The target is a BolA-like protein from Cyanophyceae.

Target sequence: MKNNLTKYAQMIQARLPDAQIFIHDVTGKENHFKAIVVSSEFVGKNLVEQHRIVNDSLQEHLLSKVLHSLALNTYTPEGWIKDPLSKAITKSSIYTLYSQSNE

Starting minibinder sequence: MSLAEWINARRLGDRRIVYSGPRANFLVSVRMRIRGRSRVRRYYFAVSEEDFWPLLDALERDAEVLEIQVYRFARPVPPEEVERFVRRLEQ

Here is the predicted structure of the unmutated complex.
Amino acid sequence: MKNNLTKYAQMIQARLPDAQIFIHDVTGKENHFKAIVVSSEFVGKNLVEQHRIVNDSLQEHLLSKVLHSLALNTYTPEGWIKDPLSKAITKSSIYTLYSQSNE
Amino acid sequence: MSLAEWINARRLGDRRIVYSGPRANFLVSVRMRIRGRSRVRRYYFAVSEEDFWPLLDALERDAEVLEIQVYRFARPVPPEEVERFVRRLEQ
């Protein structure tokens, strides 16, 4: 069975190579996901523009379920560091982190 | 056309779900202040792939968006399925 979290992350990373991506399977049934995407390419872009970039990279990518969803939050690196969640999330077991060469 | 006019032209009933057509590929949940208004409200937009990008343009132009979630459906869904999905989100 394929890991849909990894597929979502890989599609986003192809468009945003520097992205840190945190994904949570909200229901545990791989049909509802919450994602945090942090990228320097979001600097100078408003929230709608940031979401446009991520959603374009995902297009109509499919899960095996009839209804699937991705609740998306986007941050610049500076905005992410300032958000209290950035420190709390590293202690959380419910999010999976995906990151490429910018570790 | 302003975002407010767009919303009014496409609403059905008394709900905050705005439909672009008979089936939706996306549900966009937005908490926003429409320009010229003081209240922040949550709106749901059920839109086709064709209307998704124009919707984002209208949001950027005519609203201060505070939260946005995009839900992609695996197949185009009719209004009754959208309504069920929204009810689950609000639980």

All structures and outcomes here were computed rather than measured, with each effect judged by comparing how the predicted interfaces scored.

The first variant changed the binder's aspartate 57 to glutamine, and it scored below the starting design. Asp57, in the binder's second helix, had formed a salt bridge with target Arg52. Glutamine can hydrogen bond but has no charge to offer an arginine, and the variant could not be placed on the target with confidence. Losing the charge pair was the likely cost.

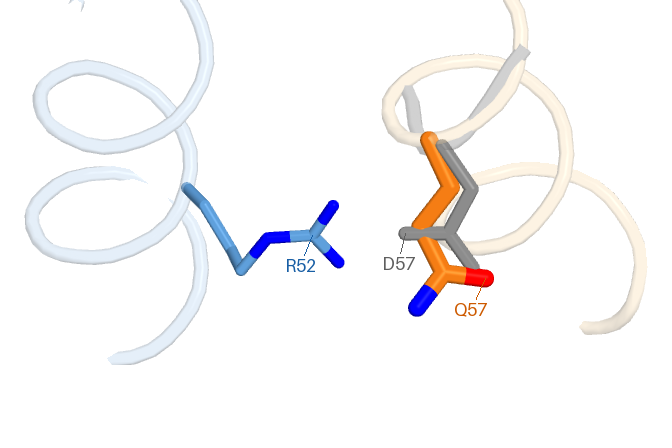
Aspartate 57 to glutamine beside target Arg52, with the variant laid onto the earlier design's pose, the old side chain in gray, the new one in orange and the target in blue. These views use one predicted model apiece and draw its polar contacts as dashes; the text counts only contacts that most of the models share.

Mutating phenylalanine 52 to tryptophan, in the same binder helix, was computed to be unfavorable. The phenylalanine had made no consistent contact with the target, and the variant had no reliable binding mode. The larger ring may have been hard to accommodate, but the contacts did not explain the result.

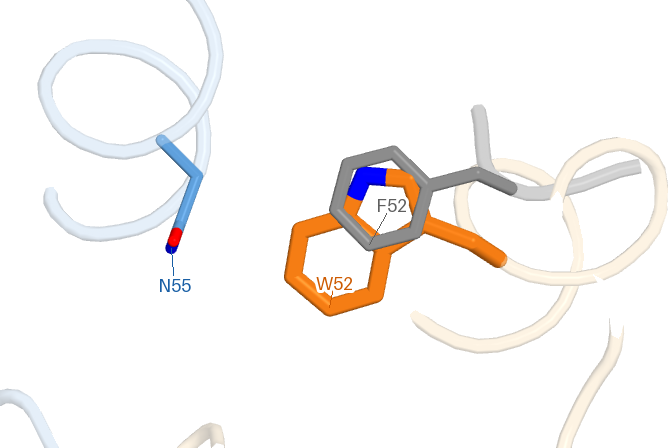
Phenylalanine 52 to tryptophan, shown with target Asn55.

Arginine 72 to glutamate, in the binder's fourth strand, underperformed the starting design in silico. The arginine had only grazed target His68 and Ser69, yet reversing its charge left the position of the binder uncertain. No salt bridge had been lost, so an acid may simply have been unwelcome beside this leucine-rich stretch of the target.

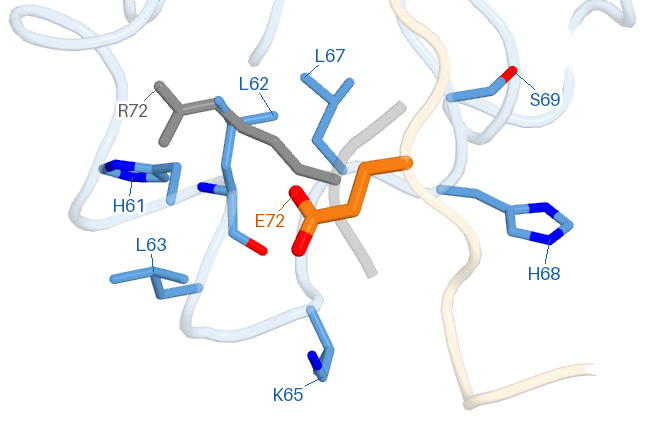
Arginine 72 to glutamate, shown with target His61, Leu62, Leu63, Lys65, Leu67, His68 and Ser69.

A variant combining arginine 72 to threonine with phenylalanine 85 to asparagine scored level with the starting design and was not kept. Binder Thr72 lightly brushed the target from Leu67 to Leu70, and binder Tyr71 gained packing against target Ala71. Position 85, in the binder's third helix, had no stable contact with either side chain. Unless the mutations offset each other, this design did not depend on a positive charge at its position 72.

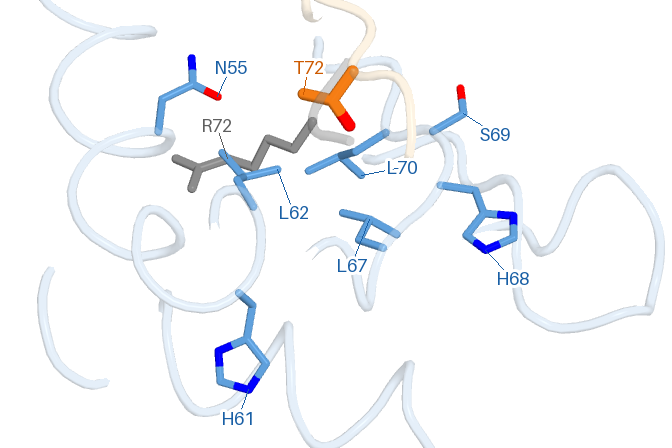
Arginine 72 to threonine, shown with target Asn55, His61, Leu62 and Leu67 through Leu70.

Glutamate 60 to histidine was inferior to the starting design by the score. From the binder's second helix, Glu60 had rested against target Val48 and Glu49. Removing the like charge next to Glu49 might have been expected to help, but no dependable complex was predicted. A bulky, largely neutral ring perhaps suited this spot less well than an acid, given that target Arg52 was also nearby.

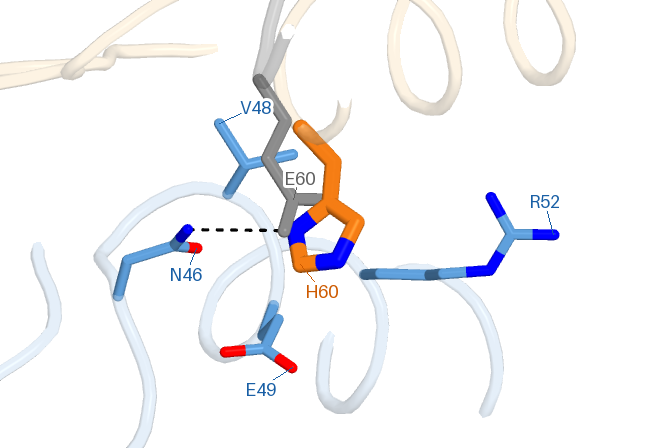
Glutamate 60 to histidine, shown with target Asn46, Val48, Glu49 and Arg52.

Changing tyrosine 71 to lysine in the binder's fourth strand also scored below the starting design. The tyrosine had lain against target Ser69, whereas the lysine variant found no well-defined placement. A flexible, charged chain was probably a poor substitute for a flat ring covering the target's strand.

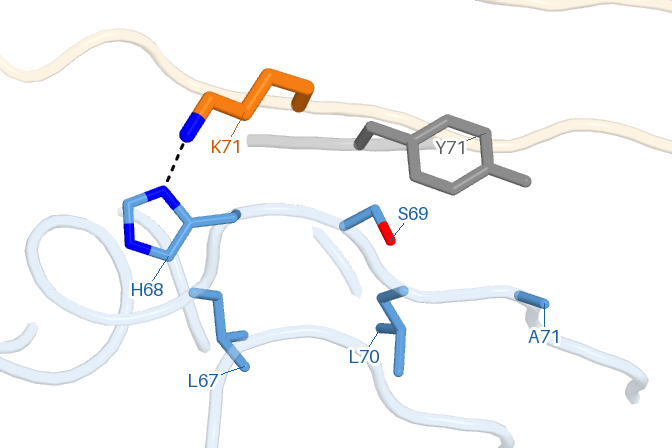
Tyrosine 71 to lysine, shown with target Leu67 through Ala71.

Aspartate 57 to serine together with phenylalanine 85 to tryptophan was computed to be unfavorable, and the resulting complex was too uncertain to read contacts from. Serine could not reproduce the salt bridge from binder Asp57 to target Arg52, while binder Phe85 had had no regular target partner. The result agreed with the glutamine variant in suggesting a need for the acid, although the tryptophan may have contributed.

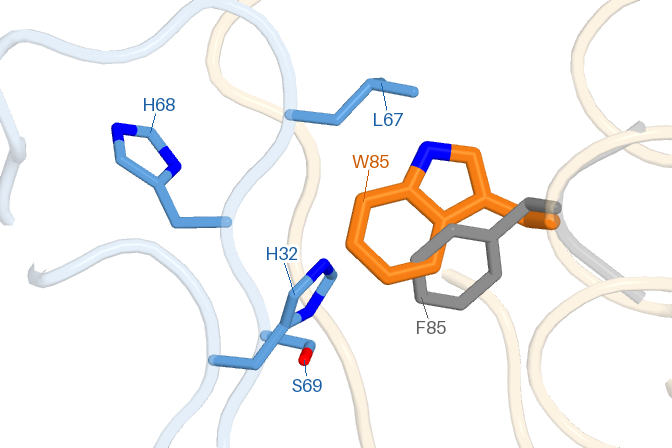
Phenylalanine 85 to tryptophan, with the variant laid onto the earlier design's pose, shown with target His32, Leu67, His68 and Ser69.

With valine 70 to isoleucine, the binder underperformed the starting design in silico. Val70, in its fourth strand, had made only glancing contact with target Asn55, Leu70 and Ala71. A slightly longer hydrocarbon might have filled the gap, but the variant did not settle into a credible pose. More nonpolar bulk was apparently not what this site needed.

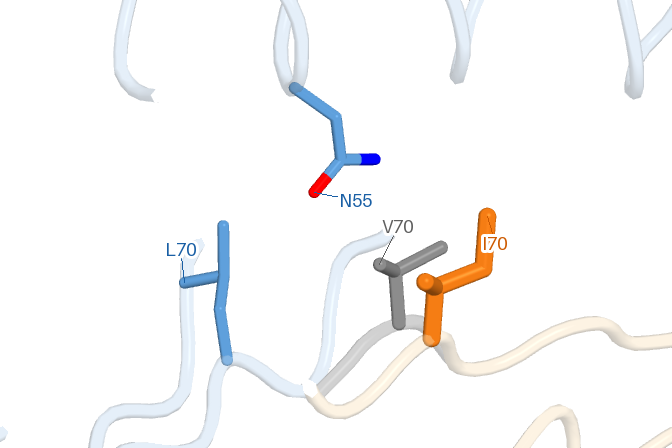
Valine 70 to isoleucine, shown with target Asn55 and Leu70.

Valine 65 to serine and phenylalanine 73 to leucine, both in the binder's fourth strand, together scored below the starting design. Binder Val65 had packed against target Val48, and binder Phe73 had just reached target His68. The variant could not be positioned reliably. Giving up a nonpolar contact for a small hydroxyl side chain was a plausible cause, but the two mutations were not separated.

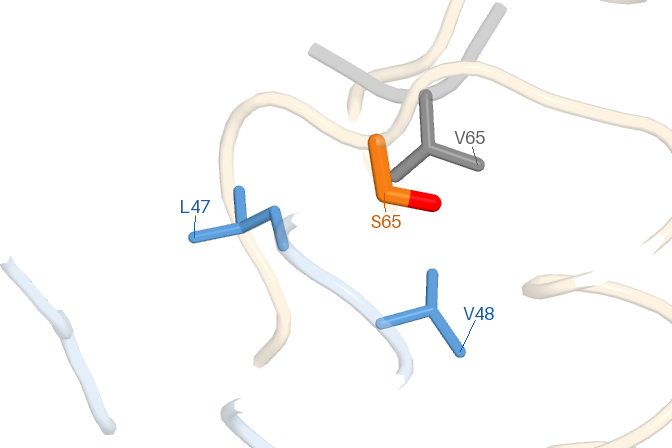
Valine 65 to serine, shown with target Leu47 and Val48.

Valine 70 to threonine outperformed the starting design in silico and became the running best. Threonine has nearly the shape of valine, with a hydroxyl in place of one methyl. Where the valine had scarcely met the target, binder Thr70 packed against and hydrogen bonded to target His51, and its backbone paired with that of target Leu72.

The neighboring binder residues engaged as well: Gln69 hydrogen bonded to target Asn73, Tyr71 packed on target Ala71, and Arg72 formed a backbone hydrogen bond with target Leu70. Set against the isoleucine result, this suggested that a small polar side chain satisfied the histidine and let the binder's strand lie along the target's, as in a shared sheet.

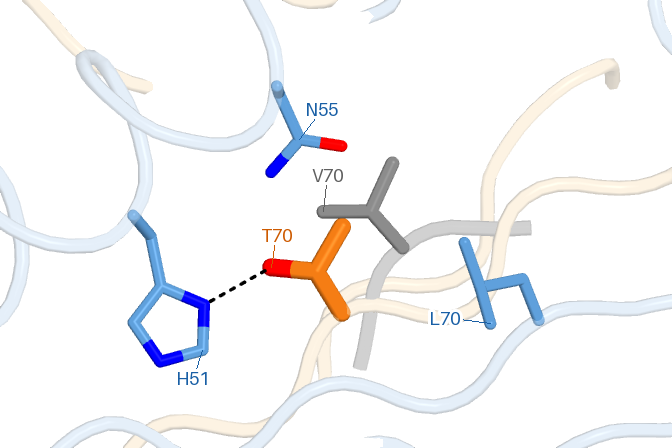
Valine 70 to threonine, shown with target His51, Asn55 and Leu70.

On that background, isoleucine 68 to methionine was superior by the score and was carried forward. Both side chains, projecting from the binder's fourth strand, packed against target Leu47, Val48 and His51. A hydrogen bond from the isoleucine's backbone to His51 was not seen in this variant, so the gain did not come from new partners at this position. The flexible, unbranched methionine may have fitted the same patch more comfortably.

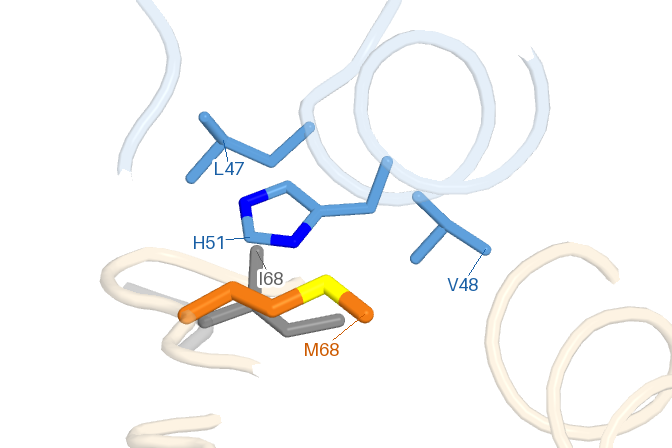
Isoleucine 68 to methionine, shown with target Leu47, Val48 and His51.

The double mutation of leucine 56 to tryptophan and threonine 70 to leucine scored far below the running best. In the binder's second helix, Leu56 had packed on target Val48 and Arg52. The tryptophan kept these contacts, reached target His51 and hydrogen bonded to the backbone of target Val48. Binder Leu70, however, lost the hydrogen bond to His51, lay against target Asn55 and Leu62, and paired its backbone with target Ala71 instead of Leu72.

Backbone bonds from binder Arg72 to target Leu70 and from binder Ala74 to target His68 also disappeared. The strand pairing seemed to have slipped, which the added helix contacts did not make up for, though either mutation could have been responsible.

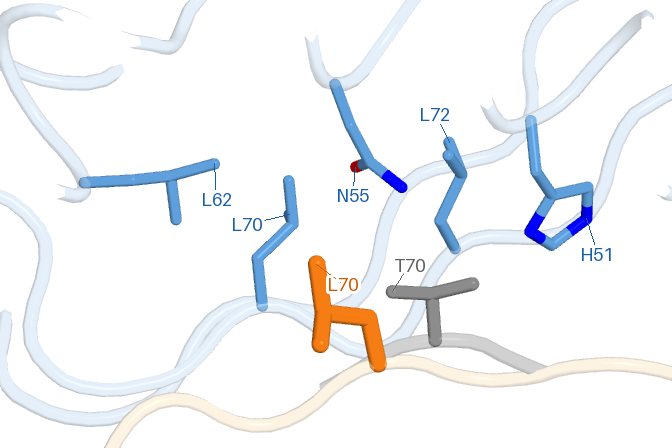
Threonine 70 to leucine, shown with target His51, Asn55, Leu62, Leu70 and Leu72.

Phenylalanine 26 to isoleucine with leucine 66 to isoleucine was computed to be strongly favorable, and both entered the running best. Neither new side chain did much at the interface. Phe26, in the binder's second strand, had brushed target Asn55, and the isoleucine made no lasting contact. Position 66, in the binder's fourth strand, skimmed target Leu47 before and after.

The gains appeared elsewhere. Binder Trp53 packed on target Gln59, while binder Arg72 hydrogen bonded to target Asn55 and packed on target Leu58. Removing the ring may have made room around Asn55, but this variant alone could not assign the credit.

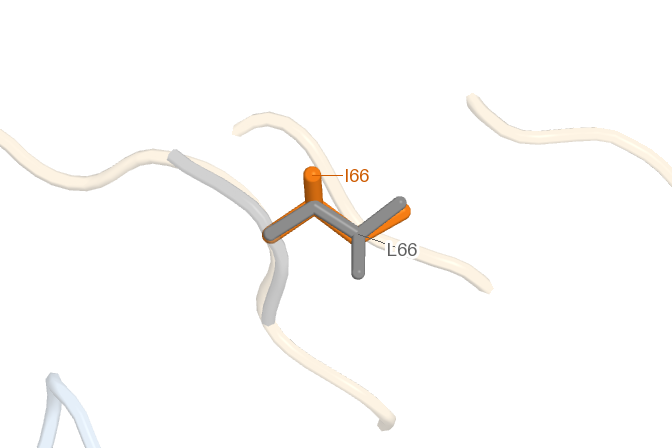
Leucine 66 to isoleucine, with no target residue close enough to be drawn.

Arginine 72 to tryptophan was markedly inferior to the new running best by the score. The binder's arginine now hydrogen bonded to target Asn55 and the backbone of target Leu58, and packed on target Leu58 and Leu72. Tryptophan retained the Asn55 bond and the backbone pairing with target Leu70, but packed on target Leu62 and Leu63 instead.

Binder Thr70 lost its packing on target His51 and a hydrogen bond to target Asn55, and binder Phe73 left target Ser69. New contacts from binder Glu49 to target Leu63 and binder Gln69 to target Asn73 did not compensate. The rigid ring probably disturbed a strand that the slender arginine had allowed to sit close.

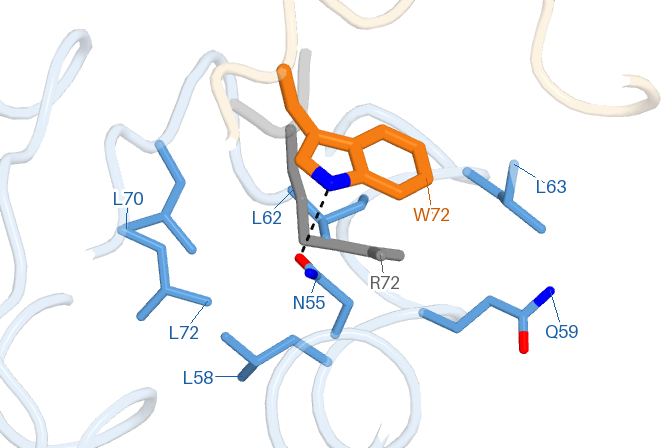
Arginine 72 to tryptophan, shown with target Asn55, Leu58, Gln59, Leu62, Leu63, Leu70 and Leu72.

Combining glutamate 60 to aspartate with arginine 72 to tryptophan underperformed the running best by a wide margin in silico. Binder Asp60 gave up the salt bridge that the glutamate now made with target Arg52 and hydrogen bonded to target Asn46. Binder Trp72 lay against target Asn55, Gln59 and Leu63, without its backbone bond to target Leu70.

Binder Thr70 shifted its packing from target His51 to Asn55, binder Phe73 again left target Ser69, and binder Ala74 exchanged its backbone bond to target His68 for packing on target Val66. Given its effect alone, the tryptophan was the likelier cause.

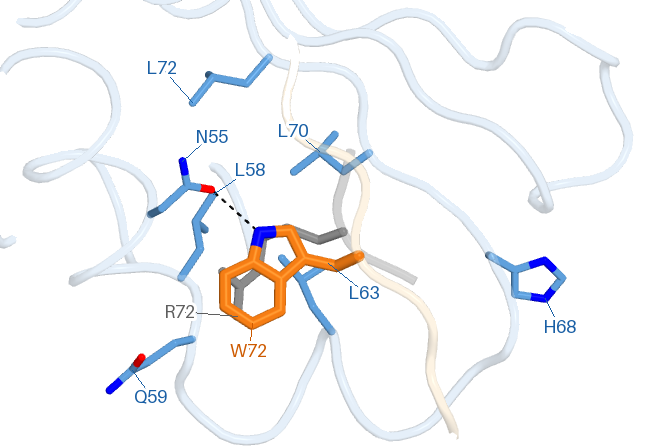
Arginine 72 to tryptophan in the variant also carrying glutamate 60 to aspartate, shown with target Asn55, Leu58, Gln59, Leu63, His68, Leu70 and Leu72.

Glutamate 60 to aspartate by itself was computed to be about neutral, so the glutamate stayed. The shorter acid still packed on target Val48 and sat near target Glu49, again trading the Arg52 salt bridge for a hydrogen bond to target Asn46. Binder Ala74 also gained contact with target Leu63. The salt bridge thus seemed replaceable by another polar contact, and the preceding loss pointed more firmly to the tryptophan.

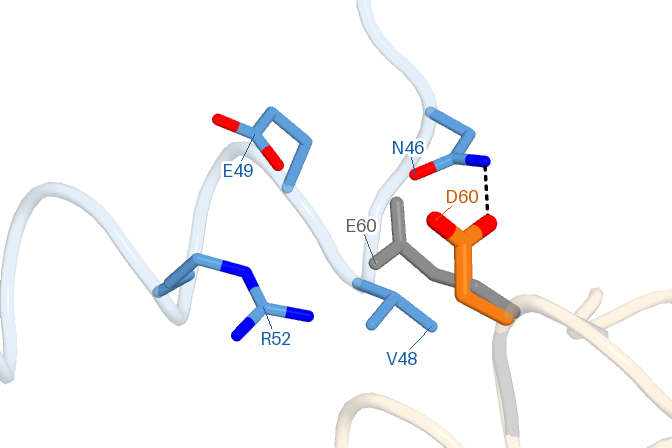
Glutamate 60 to aspartate, shown with target Asn46, Val48, Glu49 and Arg52.

Reverting isoleucine 66 to leucine scored on a par with the running best and was not adopted. Either binder side chain only just reached target Leu47, and the leucine variant added packing between binder Ala74 and target Leu63. Since undoing this half of the earlier pair made little difference, phenylalanine 26 to isoleucine appeared to account for that large gain.

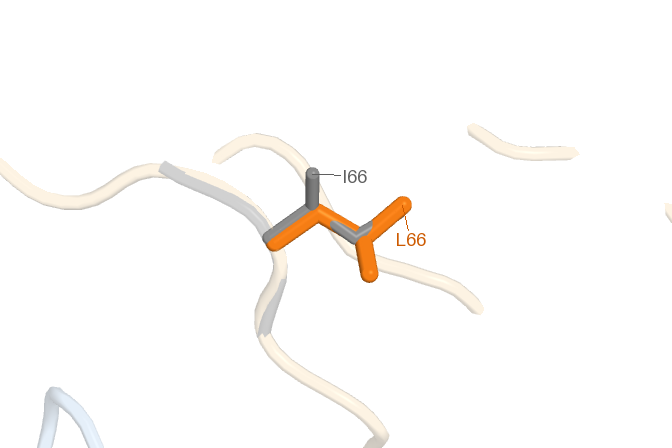
Isoleucine 66 to leucine, with no target residue close enough to be drawn.

Glutamate 60 to alanine with phenylalanine 73 to tyrosine was computed to be strongly unfavorable. Binder Ala60 kept the contact with target Val48 and removed the like charge near target Glu49, but lost the bridge to target Arg52 with no polar contact in its place. Binder Tyr73 packed on target Ser69 as the phenylalanine had. The histidine and aspartate results made the missing acid the leading suspect, although a cost from the tyrosine's hydroxyl could not be excluded.

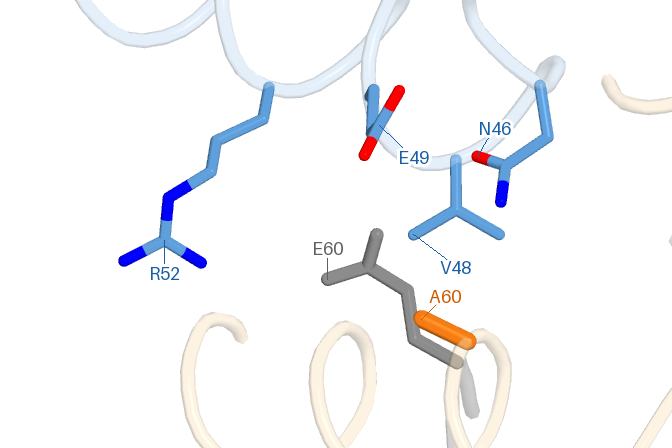
Glutamate 60 to alanine, shown with target Asn46, Val48, Glu49 and Arg52.

Isoleucine 26 to tryptophan scored far below the running best. Unlike the isoleucine, the ring packed directly on target Asn55, and binder Gln69 gained a hydrogen bond to target Asn73. But binder Arg72 lost its hydrogen bond to Asn55 and its packing on target Leu58, the very contacts that had appeared when binder Phe26 was replaced. An aromatic side chain here seemed to compete with the arginine for space.

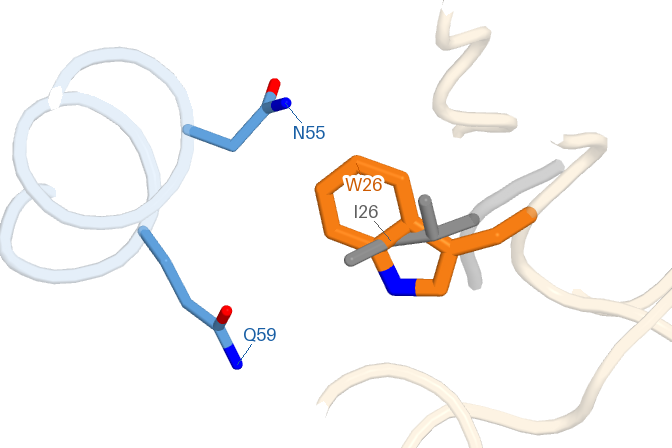
Isoleucine 26 to tryptophan, shown with target Asn55 and Gln59.

The best design overall therefore carried valine 70 to threonine, isoleucine 68 to methionine, phenylalanine 26 to isoleucine and leucine 66 to isoleucine. It scored far above the starting design, and its interface was predicted with confidence.

Final sequence: MSLAEWINARRLGDRRIVYSGPRANILVSVRMRIRGRSRVRRYYFAVSEEDFWPLLDALERDAEVIEMQTYRFARPVPPEEVERFVRRLEQ

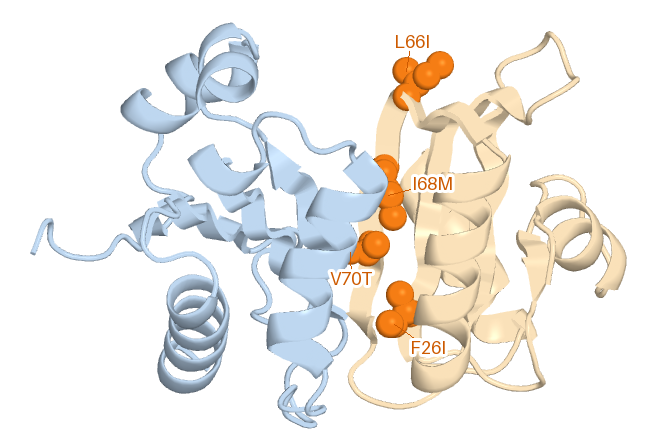
The whole final complex, with the target in pale blue, the binder in pale orange and the side chains that differ from the start as orange spheres.

The predictions favored a binder whose fourth strand paired with the target's backbone, joining binder Thr70, Arg72 and Ala74 to target Leu72, Leu70 and His68, respectively. Binder position 70 did best with a small hydroxyl side chain that could hydrogen bond to target His51 and Asn55, and position 72 with a long, flexible arginine reaching target Asn55 and Leu58. Aromatic rings at binder positions 71 and 73 lay over target Ala71 and Ser69.

On the target's helix, the predictions favored nonpolar cover for Leu47 and Val48, supplied by binder Leu56, Leu59, Val65 and Met68, with methionine preferred to isoleucine at 68. Binder Trp53 spanned target Arg52, Asn55, Asp56 and Gln59. Acids were favored near target Arg52: aspartate at binder position 57, and either glutamate or aspartate at 60, despite the neighboring target Glu49.

The predictions argued against removing those acids, against larger hydrocarbons at binder position 70, against lysine at 71 and glutamate at 72, and against tryptophan at 26, 52 or 72. Above all, they favored leaving room around target Asn55, where an isoleucine at binder position 26 that stayed clear of the target scored far above a tryptophan that touched it.